# Substitutions in a nanobody against a cyanobacterial YcfA family protein

The surface covered by this nanobody on its target, a YcfA family protein from Cyanophyceae, comprised a helix bearing leucines and basic residues, a short strand, and two loops containing glycines and charged side chains. All structures and binding effects described here were computed, not measured.

Target sequence: MPKKIRELKLMLLKAGFELIPKRGKGSHAIYQYPGTTIRVNLPGKDGSDAKPYSEKQVKQAIQRAKNES

Starting nanobody: EVQLLESGGGEVQPGGSLRLSCAASGFTSSGYINSWYRQAPGKQREWVSTIFQDGGIYYAESVKGRFTISRDNAKNTLYLQMSSLRAEDTAVYYCAKIYYAEDSEEEVESGMYWGQGTLVTVKP

The two are predicted to dock like this:
């Protein structure tokens, strides 16, 4: 079964990403690894199924953060 | 004005228990994700536990079976019940609240809010 959006959010938080402050319309859930330019945009409701593209983006961002830290 | 205040830290012997509280004020909407983190001396801050708004609960492997996260939405308070404490659990514990607005037509702010921390010391 596909992962839920909340599972992807949890993966980012566990890796040390932080939700950056944002003011704007719509869903704005951009996570950034502190001290880097590595960002992941992960809009969507916590209970929704994540698309494979989103899961891939999260995994790649976490690996890049580990390589750069 | 958003504020998070942790309490309940202190000194305990190995095998002991503590309950941490995180009182939140100034939060006015849904979408909050509530987490506990900790930072031991000389280490990076690490994730401990999260409870999602829908009730989904997750723990770090190192605390699973020993810590229980809970919340009281009426009091806007987050709890961490810690049992079977070990020396490696010594750290400053932080609560965090992640706020975002989904599908909003109005401008809203999102972000991650932190408390100042409460110290837990497990004696050797």
């Amino acid at each position: 079964m596909p992962k839920k959006i909340r599972e992807l959010k949890l993966m980012l938080l566990k890796a040390g990403f932080e939700l950056i402050p944002k003011r704007g319309k719509g869903s704005h859930a951009i996570y950034q690894y502190p001290g880097t330019t590595i960002r992941v945009n992960l809009p969507g409701k916590d209970g929704s199924d994540a698309k494979p593209y989103s899961e891939k983006q999260v995994k790649q961002a976490i690996q890049r953060a580990k390589n750069e830290s | 004005e958003v504020q998070l205040l942790e309490s309940g830290g202190g000194e305990v012997q190995p095998g002991g228990s503590l309950r941490l509280s995180c009182a939140a004020s100034g939060f006015t909407s849904s979408g909050y994700i509530n987490s506990w983190y900790r930072q031991a001396p000389g280490k990076q801050r690490e994730w401990v536990s999260t409870i999602f708004q829908d009730g989904g609960i997750y723990y770090a492997e190192s605390v699973k079976g020993r810590f229980t996260i809970s919340r009281d939405n009426a009091k806007n308070t987050l709890y961490l019940q810690m049992s079977s404490l070990r020396a490696e659990d010594t750290a400053v514990y932080y609560c965090a609240k992640i706020y975002y607005a989904e599908d909003s037509e109005e401008e809203v702010e999102s972000g991650m809010y932190w408390g100042q921390g409460t110290l837990v010391t497990v004696k050797p």

Residues are numbered sequentially along each chain, not by an antibody scheme. Initially, the binder's CDR2 lay against target Arg6 and Leu10, while CDR3 followed the target loop from Lys22 to Gly26 and reached Asp46. Each variant was built from, and compared with, the current lead, meaning the best design up to that point. All substitutions were in the binder.

Variant 1. Ser110 to Met and Gly111 to Val altered CDR3, where the serine made a backbone hydrogen bond with target Lys22 and the glycine grazed Leu19 and Pro21. The prediction was a large loss in affinity. No reliable pose emerged, so crowding by the larger side chains was only a possible cause. The starting design remained the lead.

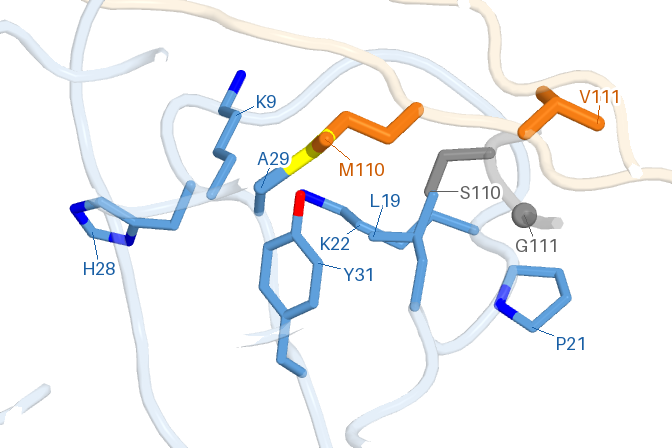
Ser110 to Met and Gly111 to Val are shown near target Leu19, Pro21 and Lys22, with old side chains gray, new ones orange and target residues blue. Each close-up shows one of several predicted models, with close polar atoms joined by dashes; the text counts only contacts that most of the models share.

Variant 2. Ser104 to Glu changed a CDR3 residue whose backbone paired with target Gly26. Its computed effect was to strengthen binding, and it was carried forward. Glu104 kept that pairing and added hydrogen bonds to target Ser27, including its backbone, while binder Glu105 gained a salt bridge with target Lys25. The longer side chain probably helped secure CDR3 against this loop.

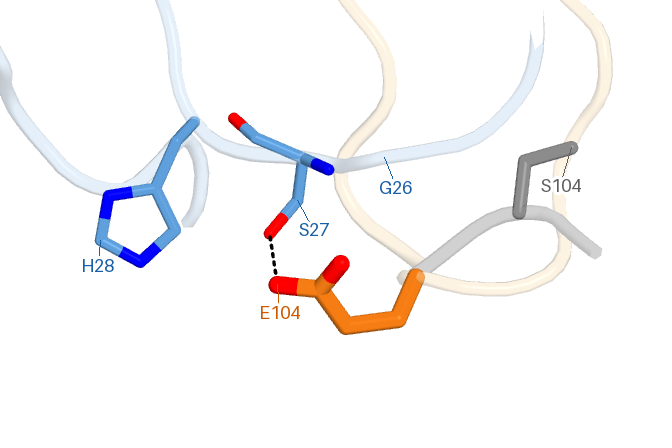
Ser104 to Glu is shown with target Gly26, Ser27 and His28.

Variant 3. Asp54 to Ser in CDR2 and Glu109 to Tyr in CDR3 replaced residues salt-bridged to target Arg6 and Arg23, respectively. The binder's modelled hold was about the same, and the lead stood. Ser54 only brushed Arg6, while Tyr109 still rested against Arg23. The bridges may have been worth little, as is common when water competes for charged groups.

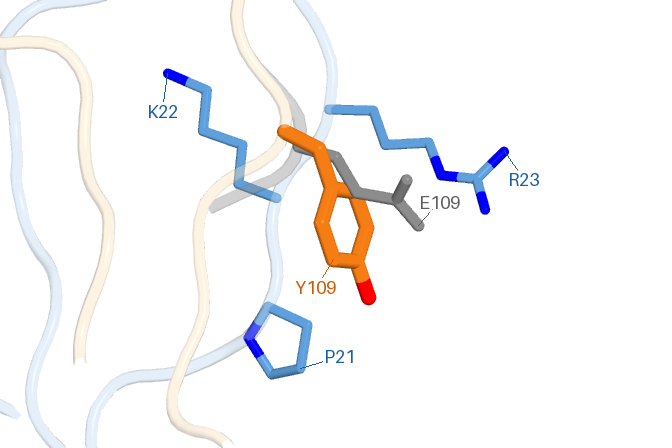
Glu109 to Tyr is shown with target Pro21, Lys22 and Arg23.

Variant 4. Tyr100 to Ser was paired with Gly111 to Ile in CDR3. The tyrosine lay against target Gly44 and hydrogen-bonded to Asp46, and the glycine skimmed target Leu19 to Pro21. Together the substitutions were predicted to make the nanobody bind far worse, and both were dropped. The complex could not be placed reliably. Losing the ring, adding bulk at 111, or both could have been responsible.

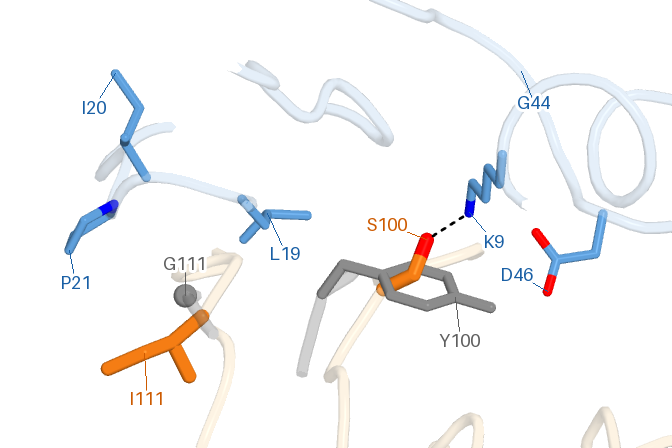
Tyr100 to Ser and Gly111 to Ile are shown with target Leu19, Pro21, Gly44 and Asp46.

Variant 5. Tyr99 to Val shrank a CDR3 residue in marginal contact with target Leu19. The variant showed a computed gain in affinity and became the current lead. Val99 remained peripheral, but binder Tyr100 now pressed against target Asp46, and binder Met112 left Leu19. Valine may have acted indirectly, by shaping the base of CDR3.

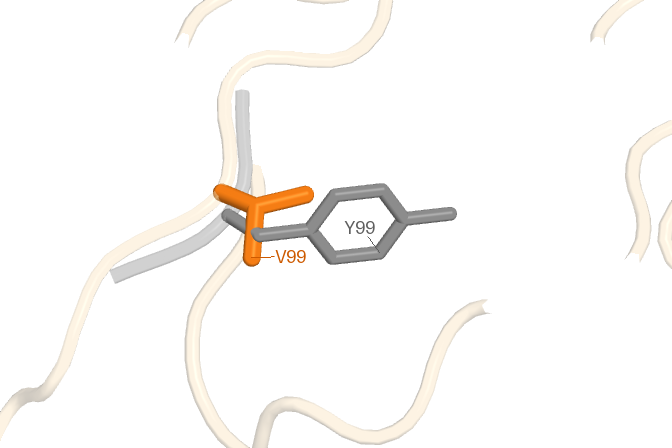
Tyr99 to Val is shown with no target residue close enough to draw.

Variant 6. Phe52 to Glu replaced a CDR2 ring resting on target Arg6 and Leu10. This weakened predicted binding and was not kept. Glu52 touched both residues and formed a salt bridge with Arg6, but binder Trp47 lost contact with target Leu10, and binder Ile33 with Lys9. The charge pair apparently could not repay the cost of putting a carboxylate beside a leucine.

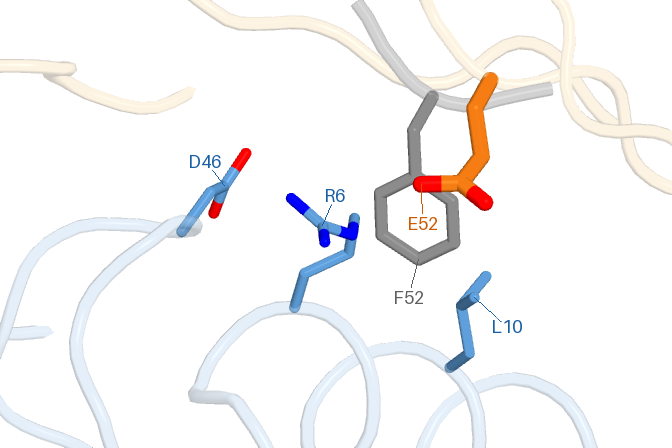
Phe52 to Glu is shown with target Arg6, Leu10 and Asp46.

Variant 7. Glu102 to Asp shortened a CDR3 residue that touched target Lys45 and hydrogen-bonded to the backbone of Asp46, near that residue's negative charge. The expected hold was essentially unchanged, so Glu102 stayed. Aspartate preserved both the hydrogen bond and the like-charge pairing, suggesting that either length fitted.

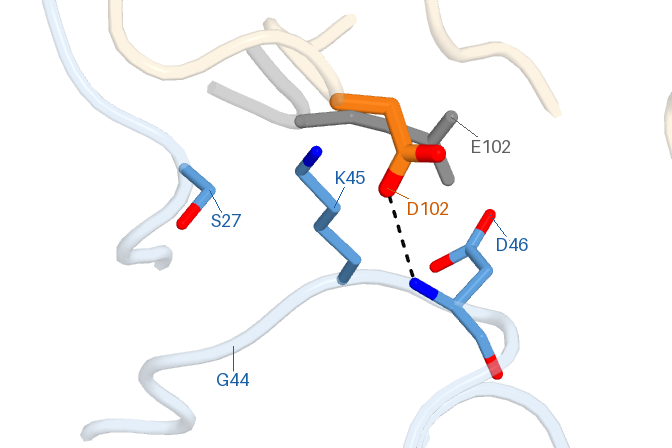
Glu102 to Asp is shown with target Gly44, Lys45 and Asp46.

Variant 8. Asp54 to Gln and Gly56 to Pro altered CDR2, where the aspartate formed a salt bridge with target Arg6 and the glycine had no steady partner. The pair was predicted to make the nanobody bind better and joined the lead. Gln54 only grazed target Arg6 and Asp46, while Pro56 settled against Arg6. Proline may have supplied packing and stiffened the turn, although neither substitution was tested alone.

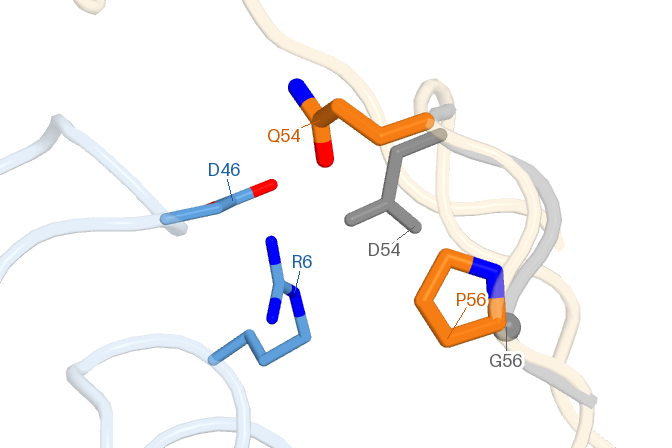
Asp54 to Gln and Gly56 to Pro are shown with target Arg6 and Asp46.

Variant 9. Tyr100 to Trp came with Asp103 to Ser in CDR3. The tyrosine contacted target Lys9, Gly44 and Asp46, hydrogen-bonding to the last, while the aspartate brushed target Gly26 and Ser27. Computed affinity fell sharply, and the lead was retained. Trp100 bonded to the Gly44 backbone instead and no longer lay on Lys9, and binder Glu102 lost its bond to Asp46. The larger ring plausibly disturbed this network, though Ser103 may have contributed.

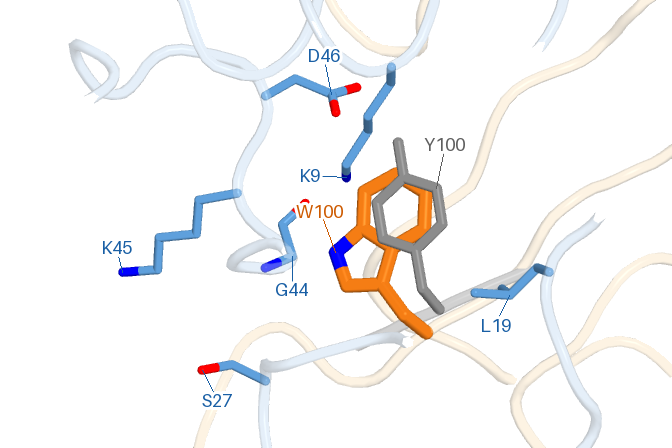
Tyr100 to Trp is shown with target Lys9, Gly44 and Asp46.

Variant 10. Glu105 to Asp shortened a CDR3 residue that, in the current lead, scarcely reached target Lys25. It left modelled binding much as it was and was not adopted. Asp105 offered the same charge and similarly faint contact, which probably explained the tie.

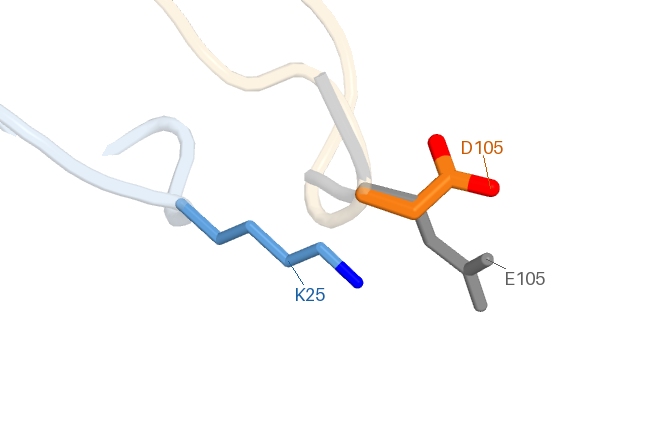
Glu105 to Asp is shown with target Lys25.

Variant 11. Thr50 to Asp changed a CDR2 residue lying against target Leu10. The predicted hold was far weaker, and Thr50 stayed. No dependable pose was obtained, but burying a charge against leucine would strip it of water without supplying a partner, a likely penalty.

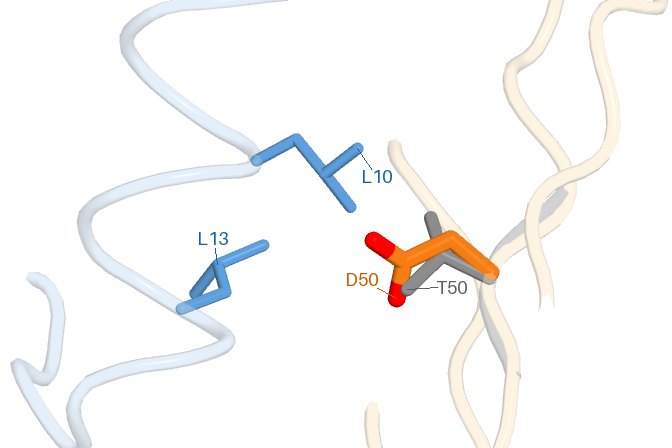
Thr50 to Asp is shown laid onto the earlier design's pose, with target Leu10 and Leu13.

Variant 12. Asn34 to Leu in CDR1 and Gln53 to Ser in CDR2 replaced residues without steady target contacts. The nanobody was computed to bind better, and both were carried forward. Leu34 still had no steady contact, and Ser53 merely brushed target Asp46, so the contacts did not explain the gain.

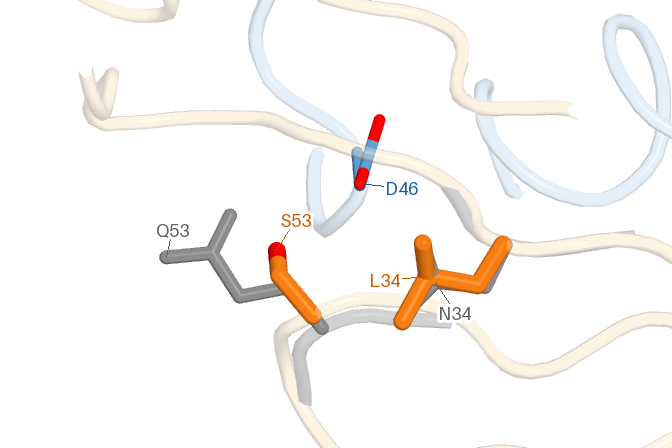
Asn34 to Leu and Gln53 to Ser are shown with target Asp46.

Variant 13. Val99 to Thr and Glu107 to Asp changed CDR3 residues that grazed target Leu19 and leaned on Lys25, respectively. The result was a predicted loss in affinity, and neither was kept. Thr99 still grazed Leu19, and Asp107 touched target Gly24 as well as Lys25. These contacts offered no clear cause.

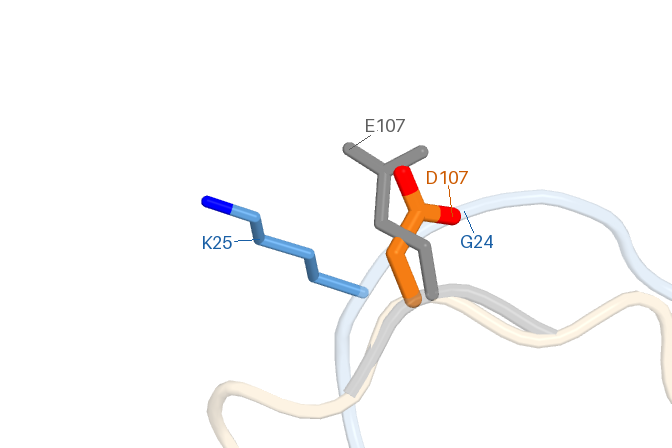
Glu107 to Asp is shown with target Gly24 and Lys25.

Variant 14. Phe52 to Gln was combined with Glu102 to Asn. The ring contacted target Arg6, Leu10 and Asp46, while the glutamate lay against target Gly44 and Lys45 and bonded to the Asp46 backbone. The pair greatly weakened computed binding and was set aside. Without a trustworthy pose, the loss of hydrophobic packing and the loss of an acid near Lys45 both remained possible reasons.

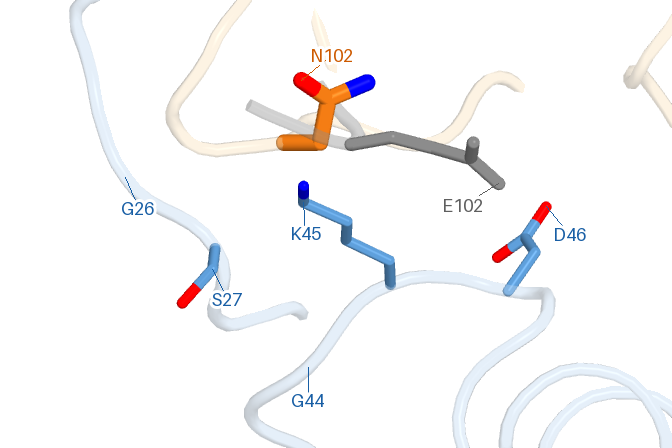
Glu102 to Asn is shown with target Gly44, Lys45 and Asp46.

Variant 15. Gly111 to Val, now alone, added a side chain where the binder skimmed target Leu19, Ile20 and Pro21. The modelled hold was weaker, so glycine stayed. Val111 brushed only Leu19, and binder Ile33 and Tyr100 both came away from target Lys9, despite new contacts to Asp46 elsewhere. Added bulk probably shifted the binder, a reading consistent with variants 1 and 4.

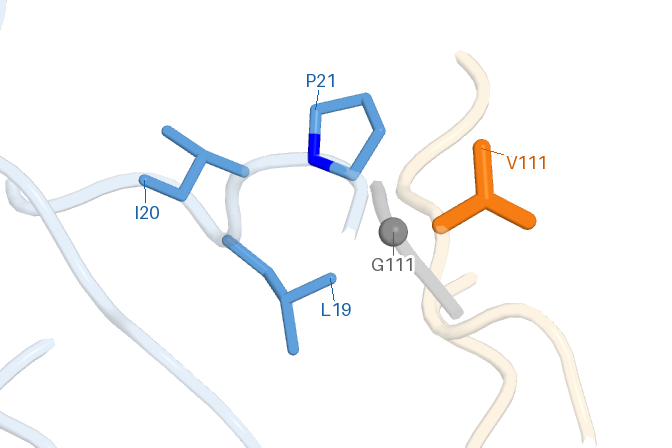
Gly111 to Val is shown with target Leu19, Ile20 and Pro21.

Variant 16. Glu104 to Ile and Val108 to Thr changed CDR3 residues whose backbones paired with target Gly26 and Gly24, respectively; the glutamate also bonded to Ser27. The nanobody was predicted to bind worse, and the lead stood. Both backbone pairings survived, but the Ser27 bonds vanished and binder Phe52 left target Leu10. Losing the Ser27 bonds was a plausible cause given variant 2, although Thr108 could have shared the blame.

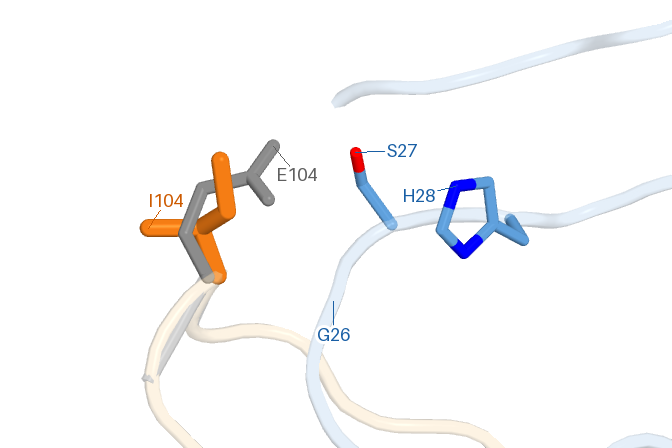
Glu104 to Ile is shown with target Gly26, Ser27 and His28.

The best design overall was variant 12, which carried Asn34 to Leu, Gln53 to Ser, Asp54 to Gln, Gly56 to Pro, Tyr99 to Val and Ser104 to Glu. Its interface was modelled with confidence, and its predicted binding was far better than that of the start.

Final nanobody: EVQLLESGGGEVQPGGSLRLSCAASGFTSSGYILSWYRQAPGKQREWVSTIFSQGPIYYAESVKGRFTISRDNAKNTLYLQMSSLRAEDTAVYYCAKIVYAEDEEEEVESGMYWGQGTLVTVKP

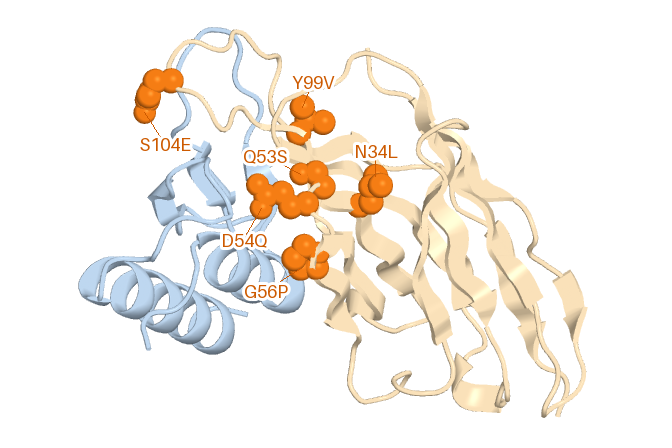
The final complex is shown with the target pale blue, the binder pale orange and side chains that differ from the start as orange spheres.

Against the target helix, the predictions favored uncharged packing: binder Trp47, Thr50, Phe52 and Tyr58 around target Leu10, binder Ile33 and Ile98 on Leu13, and binder Pro56, introduced with Gln54, on Arg6. Near target Asp46, they favored tyrosine at binder position 100 and an acid of either length at 102, with valine at 99. Along the target's Lys22 to Ser27 loop, they favored backbone pairing through binder positions 104, 108 and 110, with glutamate at 104 reaching Ser27. They argued against acids beside target Leu10 and bulk at binder Gly111 and, on the evidence of paired substitutions only, against replacing binder Tyr100.